Engineer: How does a binder grip a helical surface where small hydrophobic patches lie among charged side chains, most of them acidic? That is the problem at this site on a hemerythrin domain-containing protein from Nonomuraea.

The target sequence: MAADVITLITADHRRVEALLDRLKAERGERRDTVAELHVLLTAHARAEEDRVYPGIDAHHGLEAHKEAEVLLDALRRAEAGSAGFVETLELLAESIVPHMREEETTMLPLLARTAGDKRLKRIGAAFAERRQQLLRALAAAKPLEQAGQ

The starting binder, 94 residues long: MKELIYEYFEKLEEEFGDEEMQKILAILARAFLRRFDEYGPEDDELFGFVFMRMVRRILKPFYKKPKKGKKKLDDDEVEELTELLVESFIKRFR

Analyst: The binder meets it mainly with its third and fourth helices. Every structure and effect on binding here is computed, not measured.

Engineer: What's the predicted effect of p.Phe49Lys+p.Met54Ile on binding?

Analyst: Positive. Binder Phe49 only rests against target Glu63, whereas lysine adds a salt bridge, plausibly a better match for an acid. Ile54 covers target Glu67, Val70 and Leu71 as methionine does. Neither change can claim the gain alone, and both enter the parent sequence.

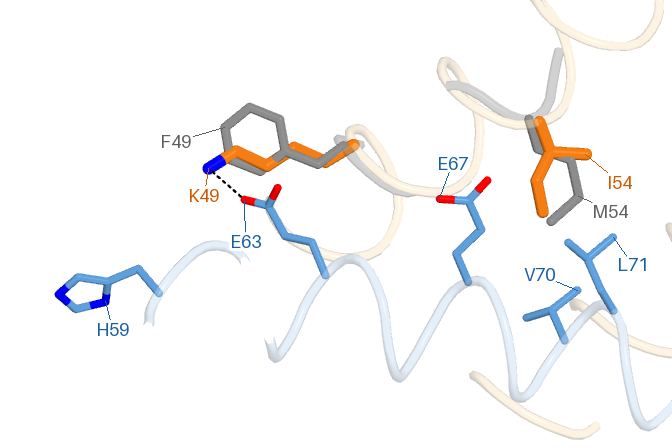
Phe49Lys and Met54Ile near target Glu63, Glu67, Val70 and Leu71, with old side chains gray, new ones orange and target residues blue. Dashes in these pictures mark polar contacts in a single prediction; a bond that most other predictions lack is treated as absent in the text.

Engineer: Label p.Lys49Ile+p.Arg92Val as a predicted gain, loss or neutral.

Analyst: Loss, a large one. The binder docks differently: position 49 leaves target Glu63 for Glu67, Val70 and Leu71, while position 92 abandons its salt bridge to target Glu69 and lands on target Glu87. Removing both positive charges may unmoor it from this acidic surface.

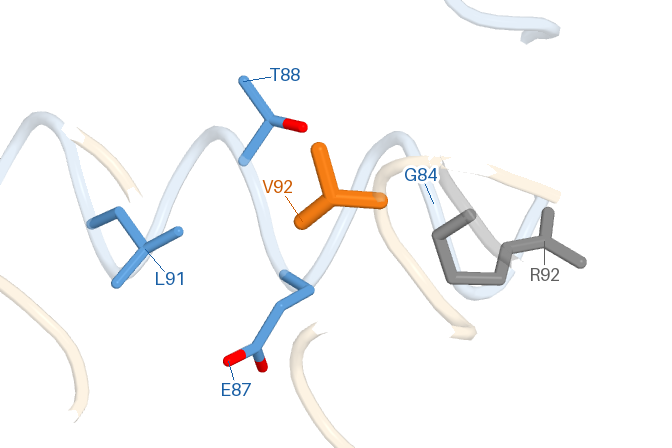
Arg92Val near target Glu87, Thr88 and Leu91, with the old binder overlaid on the new pose.

Engineer: True or false: p.Lys70Ser+p.Ser88Lys is expected to cost binding.

Analyst: True, a great deal is lost, and no reliable pose emerges. In the parent sequence, binder Lys70 only grazes the target, but Ser88 nestles against target Val70 and Ala74 and hydrogen-bonds to Asp73 and Arg77. Lysine is probably too long there.

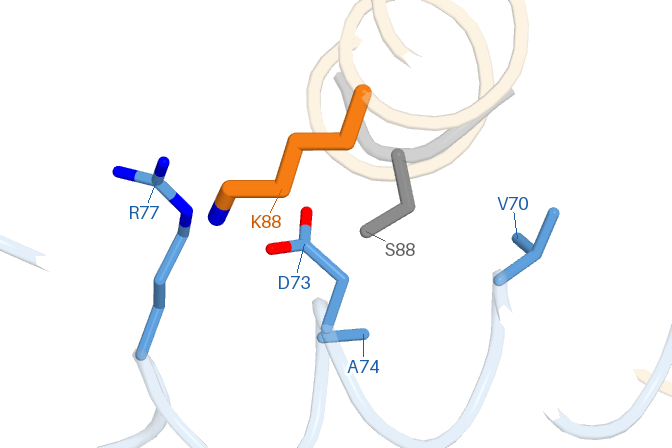
Ser88Lys beside target Val70, Asp73, Ala74 and Arg77.

Engineer: Is p.Val50Lys+p.Ile54Leu predicted to be deleterious?

Analyst: Yes, severely, leaving the binder's placement uncertain. Binder Val50 normally lies against target Lys66 and Glu67, so a lysine could meet crowding and a like charge. Leucine's different branching might also fit the target's Val70 and Leu71 patch less well.

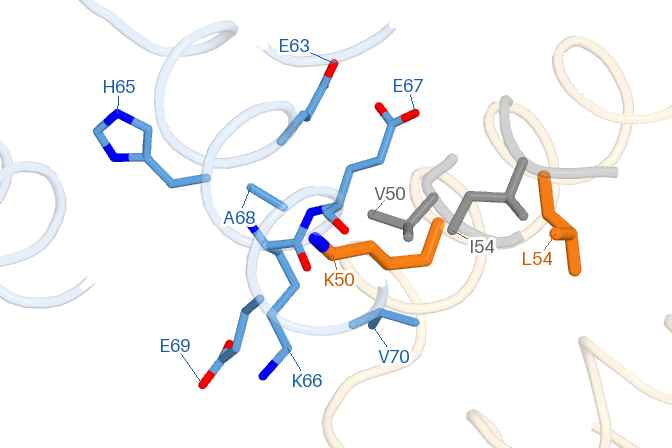
Val50Lys and Ile54Leu near target Lys66, Glu67 and Val70, overlaid on the parent's pose.

Engineer: What's the modelled effect of p.Glu80Gln+p.Glu87Tyr?

Analyst: Negative. Binder position 80 loses its faint touch on the target. Tyr87 still leans on target Arg77 but lacks glutamate's complementary charge, which may matter. Binder Ile58 also slips off target Leu91.

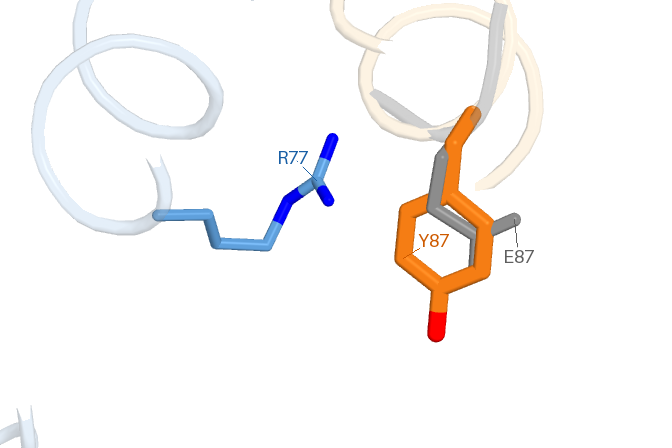
Glu87Tyr beside target Arg77.

Engineer: Gain, loss or neutral in the prediction for p.Ile54Val+p.Arg57Asp?

Analyst: A heavy loss, with no dependable pose. Binder Arg57 ordinarily pairs with target Glu67 and reaches Glu94, so aspartate would put an acid among acids. Valine at 54 would also offer less surface to target Val70 and Leu71.

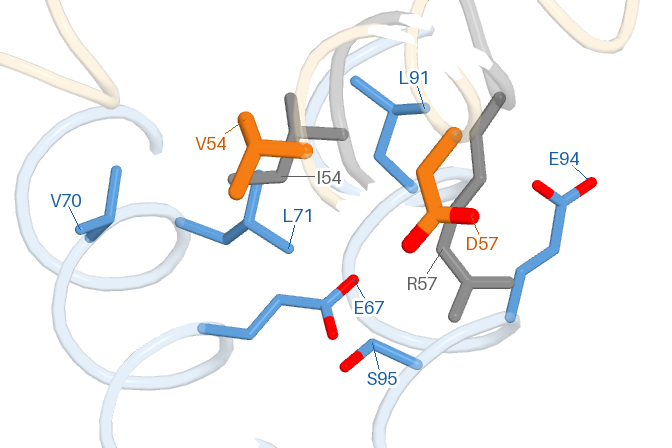
Ile54Val and Arg57Asp near target Glu67, Val70, Leu71 and Glu94, overlaid on the parent's pose.

Engineer: True or false: p.Arg53Glu+p.Glu77Gly would weaken predicted binding.

Analyst: True, sharply. Binder Arg53 forms a salt bridge with target Glu67, whereas glutamate finds no lasting contact, presumably because it is repelled. Binder Gly77 keeps little of the contact with target Ala83 and may loosen its own helix.

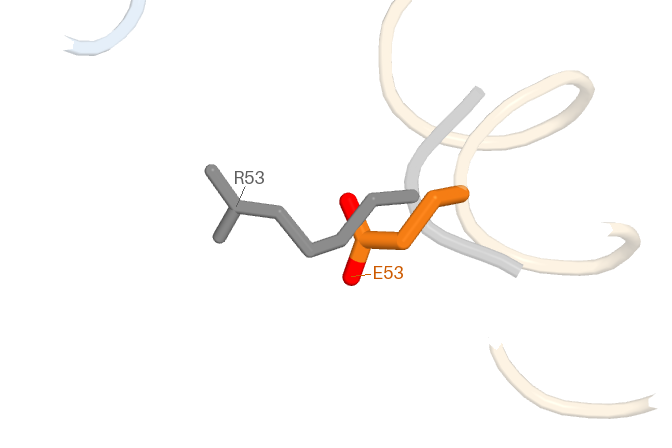
Arg53Glu, with the old binder overlaid on the new pose and no target residue near enough to draw.

Engineer: Is p.Leu81Tyr+p.Leu84Phe deleterious in the model?

Analyst: Yes, strongly. Binder Tyr81 adds contact with target Thr88, but Phe84 loses leucine's hold on target Ala74 and Gly84 and its backbone hydrogen bond to Arg77. Binder Ser88 loses its bond to that arginine too. The rings may be too bulky to let the helix settle.

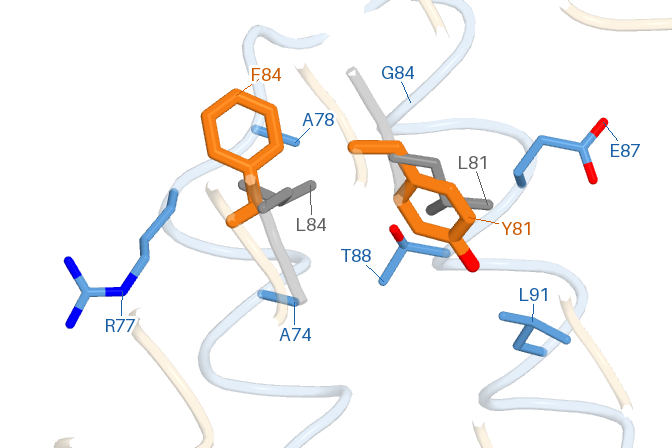
Leu81Tyr and Leu84Phe near target Ala74, Arg77, Ala78, Gly84 and Thr88.

Engineer: The computed effect of p.Leu46Ile+p.Glu87Asp?

Analyst: Negative, and very much so; no trustworthy pose remains. In the parent sequence, binder Leu46 lies on target Glu63 and Lys66, and binder Glu87 on target Arg77. Both changes preserve chemical character, so shape or reach may matter, but the contacts don't explain so large a drop.

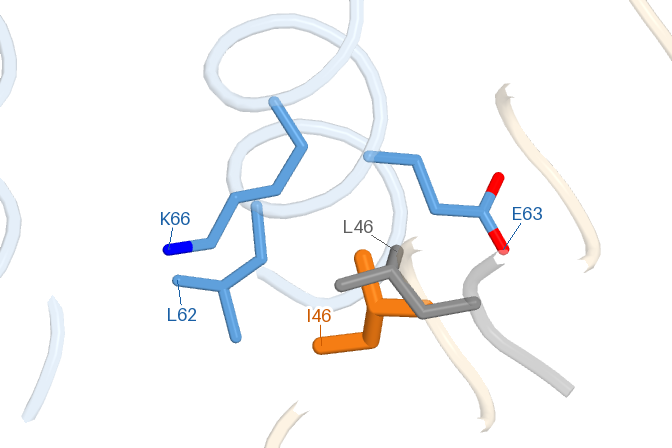
Leu46Ile beside target Leu62, Glu63 and Lys66.

Engineer: How would you label the prediction for p.Glu87Leu+p.Ser88Thr?

Analyst: A large loss. Binder Leu87 scarcely reaches target Arg77. Thr88 stays against target Asp73 and Ala74 but makes none of serine's hydrogen bonds, suggesting that even an extra methyl group is awkward here. Salt bridges gained elsewhere don't compensate.

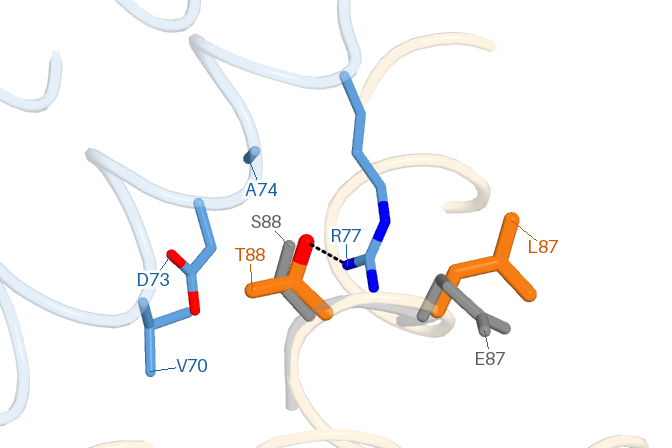
Glu87Leu and Ser88Thr near target Val70, Asp73, Ala74 and Arg77.

Engineer: True or false: p.Glu80Asn+p.Phe93Glu costs the binder some predicted affinity.

Analyst: True, binding declines. Binder position 80 again gives up a marginal contact. Phe93 covers target Lys66 and Val70, whereas glutamate merely brushes Glu69, another acid. Uncovering that valine is a likely cost.

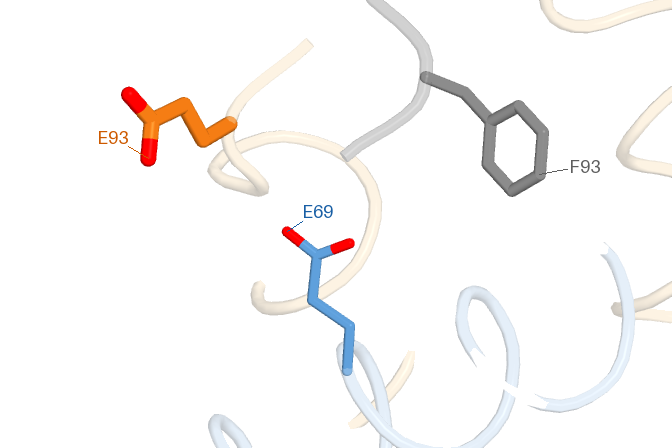
Phe93Glu near target Glu69, with the old binder overlaid on the new pose.

Engineer: Is p.Val86Ala+p.Arg92Val expected to be deleterious?

Analyst: No, it is advantageous, and this mutant becomes the parent sequence. Binder position 86 has no stable target contact either way. Val92 gives up arginine's salt bridge to target Glu69 and sits against Lys66, Glu69 and Val70. Compact nonpolar packing may suit that spot, though alanine could contribute indirectly. In hindsight, Lys49Ile is the stronger suspect in the earlier mutant containing Val92.

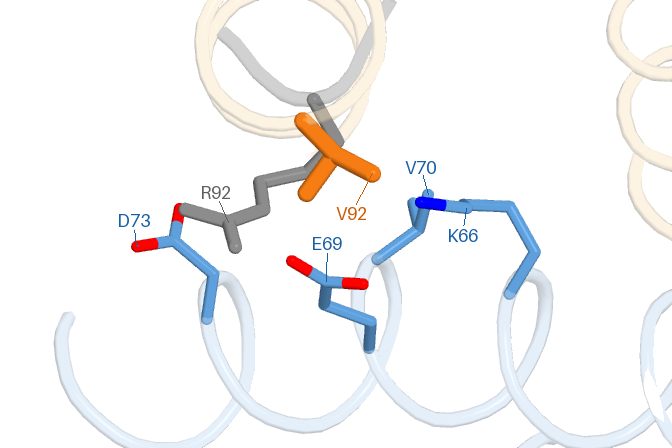
Arg92Val beside target Lys66, Glu69, Val70 and Asp73.

Engineer: What's the predicted effect of p.Glu20Leu+p.Met21Glu?

Analyst: Strongly negative, with no credible pose. Both residues sit in the binder's second helix and make no persistent target contact, so the interface offers no explanation. Swapping polar and nonpolar positions might disturb the binder's fold.

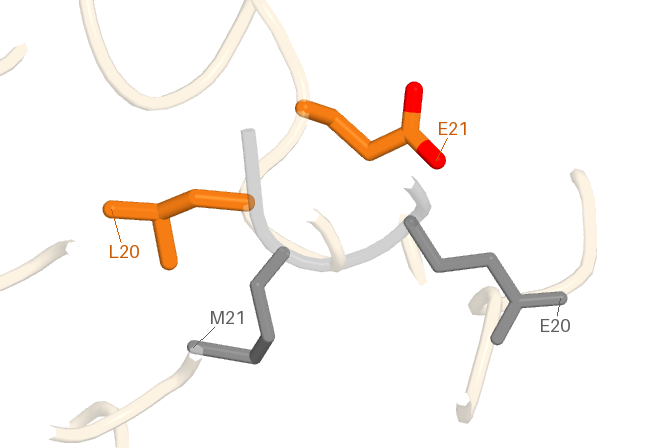
Glu20Leu and Met21Glu overlaid on the parent's pose, with no target residue near enough to draw.

Engineer: Label p.Phe62Glu+p.Leu85Ile as a modelled gain, loss or neutral.

Analyst: Loss, again large and without a settled pose. Binder Phe62, in the third helix, has no regular target contact, and Leu85 only skims target Leu71, Ala74 and Leu91. Replacing an aromatic ring with a charge could disrupt the binder's internal packing.

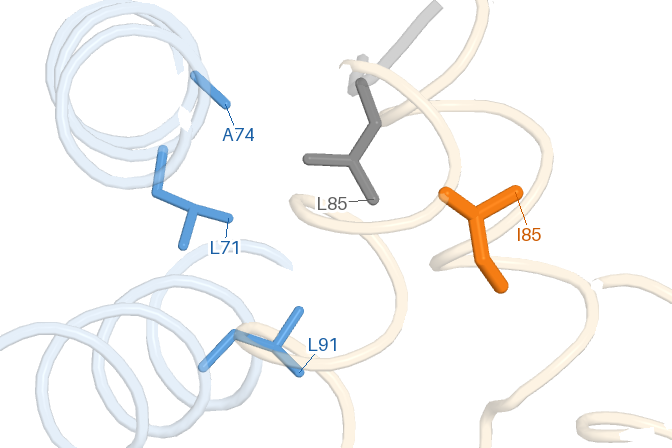
Leu85Ile near target Leu71, Ala74 and Leu91, overlaid on the parent's pose.

Engineer: True or false: p.Glu77Arg+p.Lys91Arg would reduce computed binding.

Analyst: False; binding is about the same, and the parent sequence stays. Binder position 77 touches target Ala83 with either charge. Arg91 gains a salt bridge to target Asp73 but, like the lysine, lies near the positive target Arg77, which may offset the benefit.

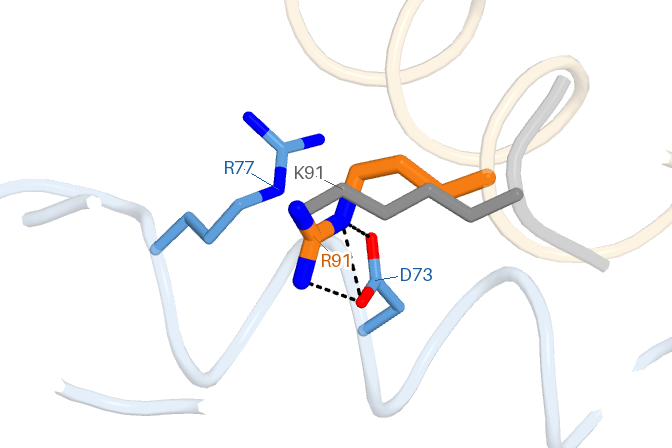
Lys91Arg beside target Asp73 and Arg77.

Engineer: Is p.Leu46Phe+p.Phe89Tyr deleterious to predicted binding?

Analyst: Yes, highly. Binder Phe46 retains leucine's contacts with target Glu63 and Lys66, but Tyr89 loses phenylalanine's contact with Val70. Binder Leu84 and Ser88 also lose their hydrogen bonds to target Arg77. The added hydroxyl may suit the nonpolar patch poorly, though the larger residue at 46 could share the blame.

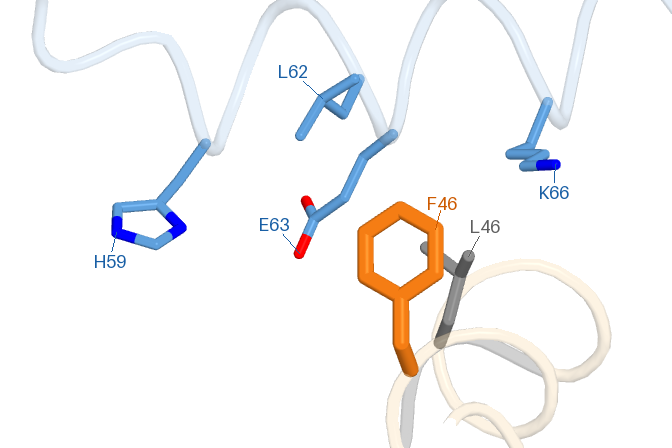
Leu46Phe near target His59, Leu62, Glu63 and Lys66.

Engineer: And the expected effect of p.Val50Asn+p.Ile54Tyr?

Analyst: Negative, by a wide margin, with no convincing pose. Asparagine makes binder position 50 polar where valine lies along target Lys66 and Glu67. Tyrosine at 54 may overfill the space beside target Val70 and Leu71.

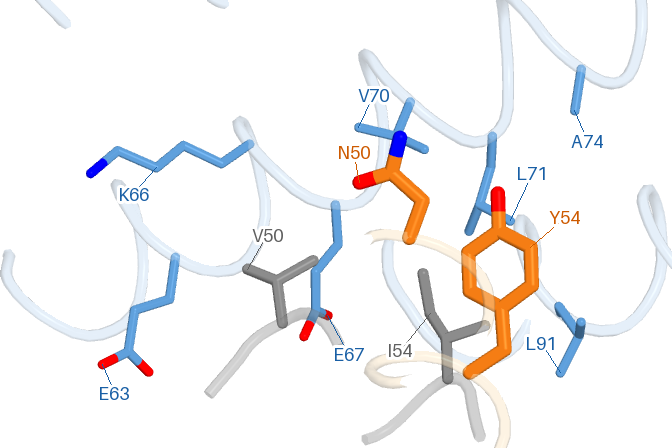
Val50Asn and Ile54Tyr near target Lys66, Glu67, Val70 and Leu71.

Engineer: Is p.Arg57Ser+p.Leu85Ile a predicted gain, loss or neutral?

Analyst: Neutral, so the parent sequence stands. Binder Ser57 drops the salt bridge to target Glu67 and only grazes Leu91, while binder Arg53 gains packing against Glu67, perhaps compensating. Ile85 touches the target lightly, as leucine does. Arg57 thus looks dispensable here, so the earlier aspartate's charge or its Val54 partner may have done the harm. Likewise, Phe62Glu now looks the likelier cause of its mutant's loss.

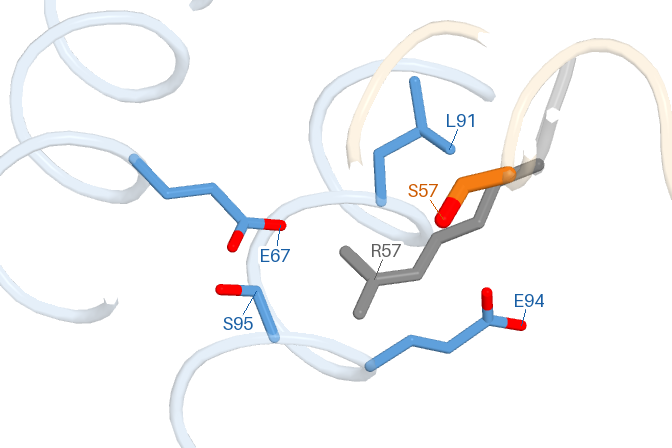
Arg57Ser near target Glu67, Leu91, Glu94 and Ser95.

Engineer: Which design comes out best overall?

Analyst: The one carrying p.Phe49Lys+p.Met54Ile+p.Val86Ala+p.Arg92Val. It is predicted to bind far better than the starting binder, with a confidently modelled interface.

Its sequence: MKELIYEYFEKLEEEFGDEEMQKILAILARAFLRRFDEYGPEDDELFGKVFMRIVRRILKPFYKKPKKGKKKLDDDEVEELTELLAESFIKVFR

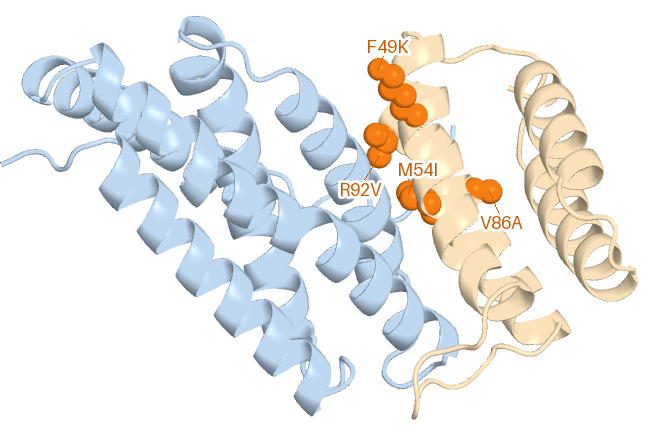
The final complex, with the target pale blue, the binder pale orange and side chains that differ from the start as orange spheres.

Engineer: What does this target want from a binder?

Analyst: The predictions favor a close nonpolar fit around target Val70, supplied by binder Ile54, Phe89, Val92 and Phe93. Binder Leu46 and Val50 extend that packing along target Lys66, and Leu84 covers target Ala74 and Ala78. They also favor positive side chains at binder 49 and 53, facing target Glu63 and Glu67, a small hydrogen-bonding serine at 88 for target Asp73 and Arg77, and glutamate at 87 beside that arginine. Binder positions 57, 77, 85 and 91 appear more forgiving.

Because the changes come in pairs, individual preferences remain inferences. The predictions argue against acids facing target Glu67, extra bulk at binder 81, 84 or 88, polar replacements in the nonpolar contacts, and new charges at binder 21 or 62, where the fold may depend on hydrophobic side chains.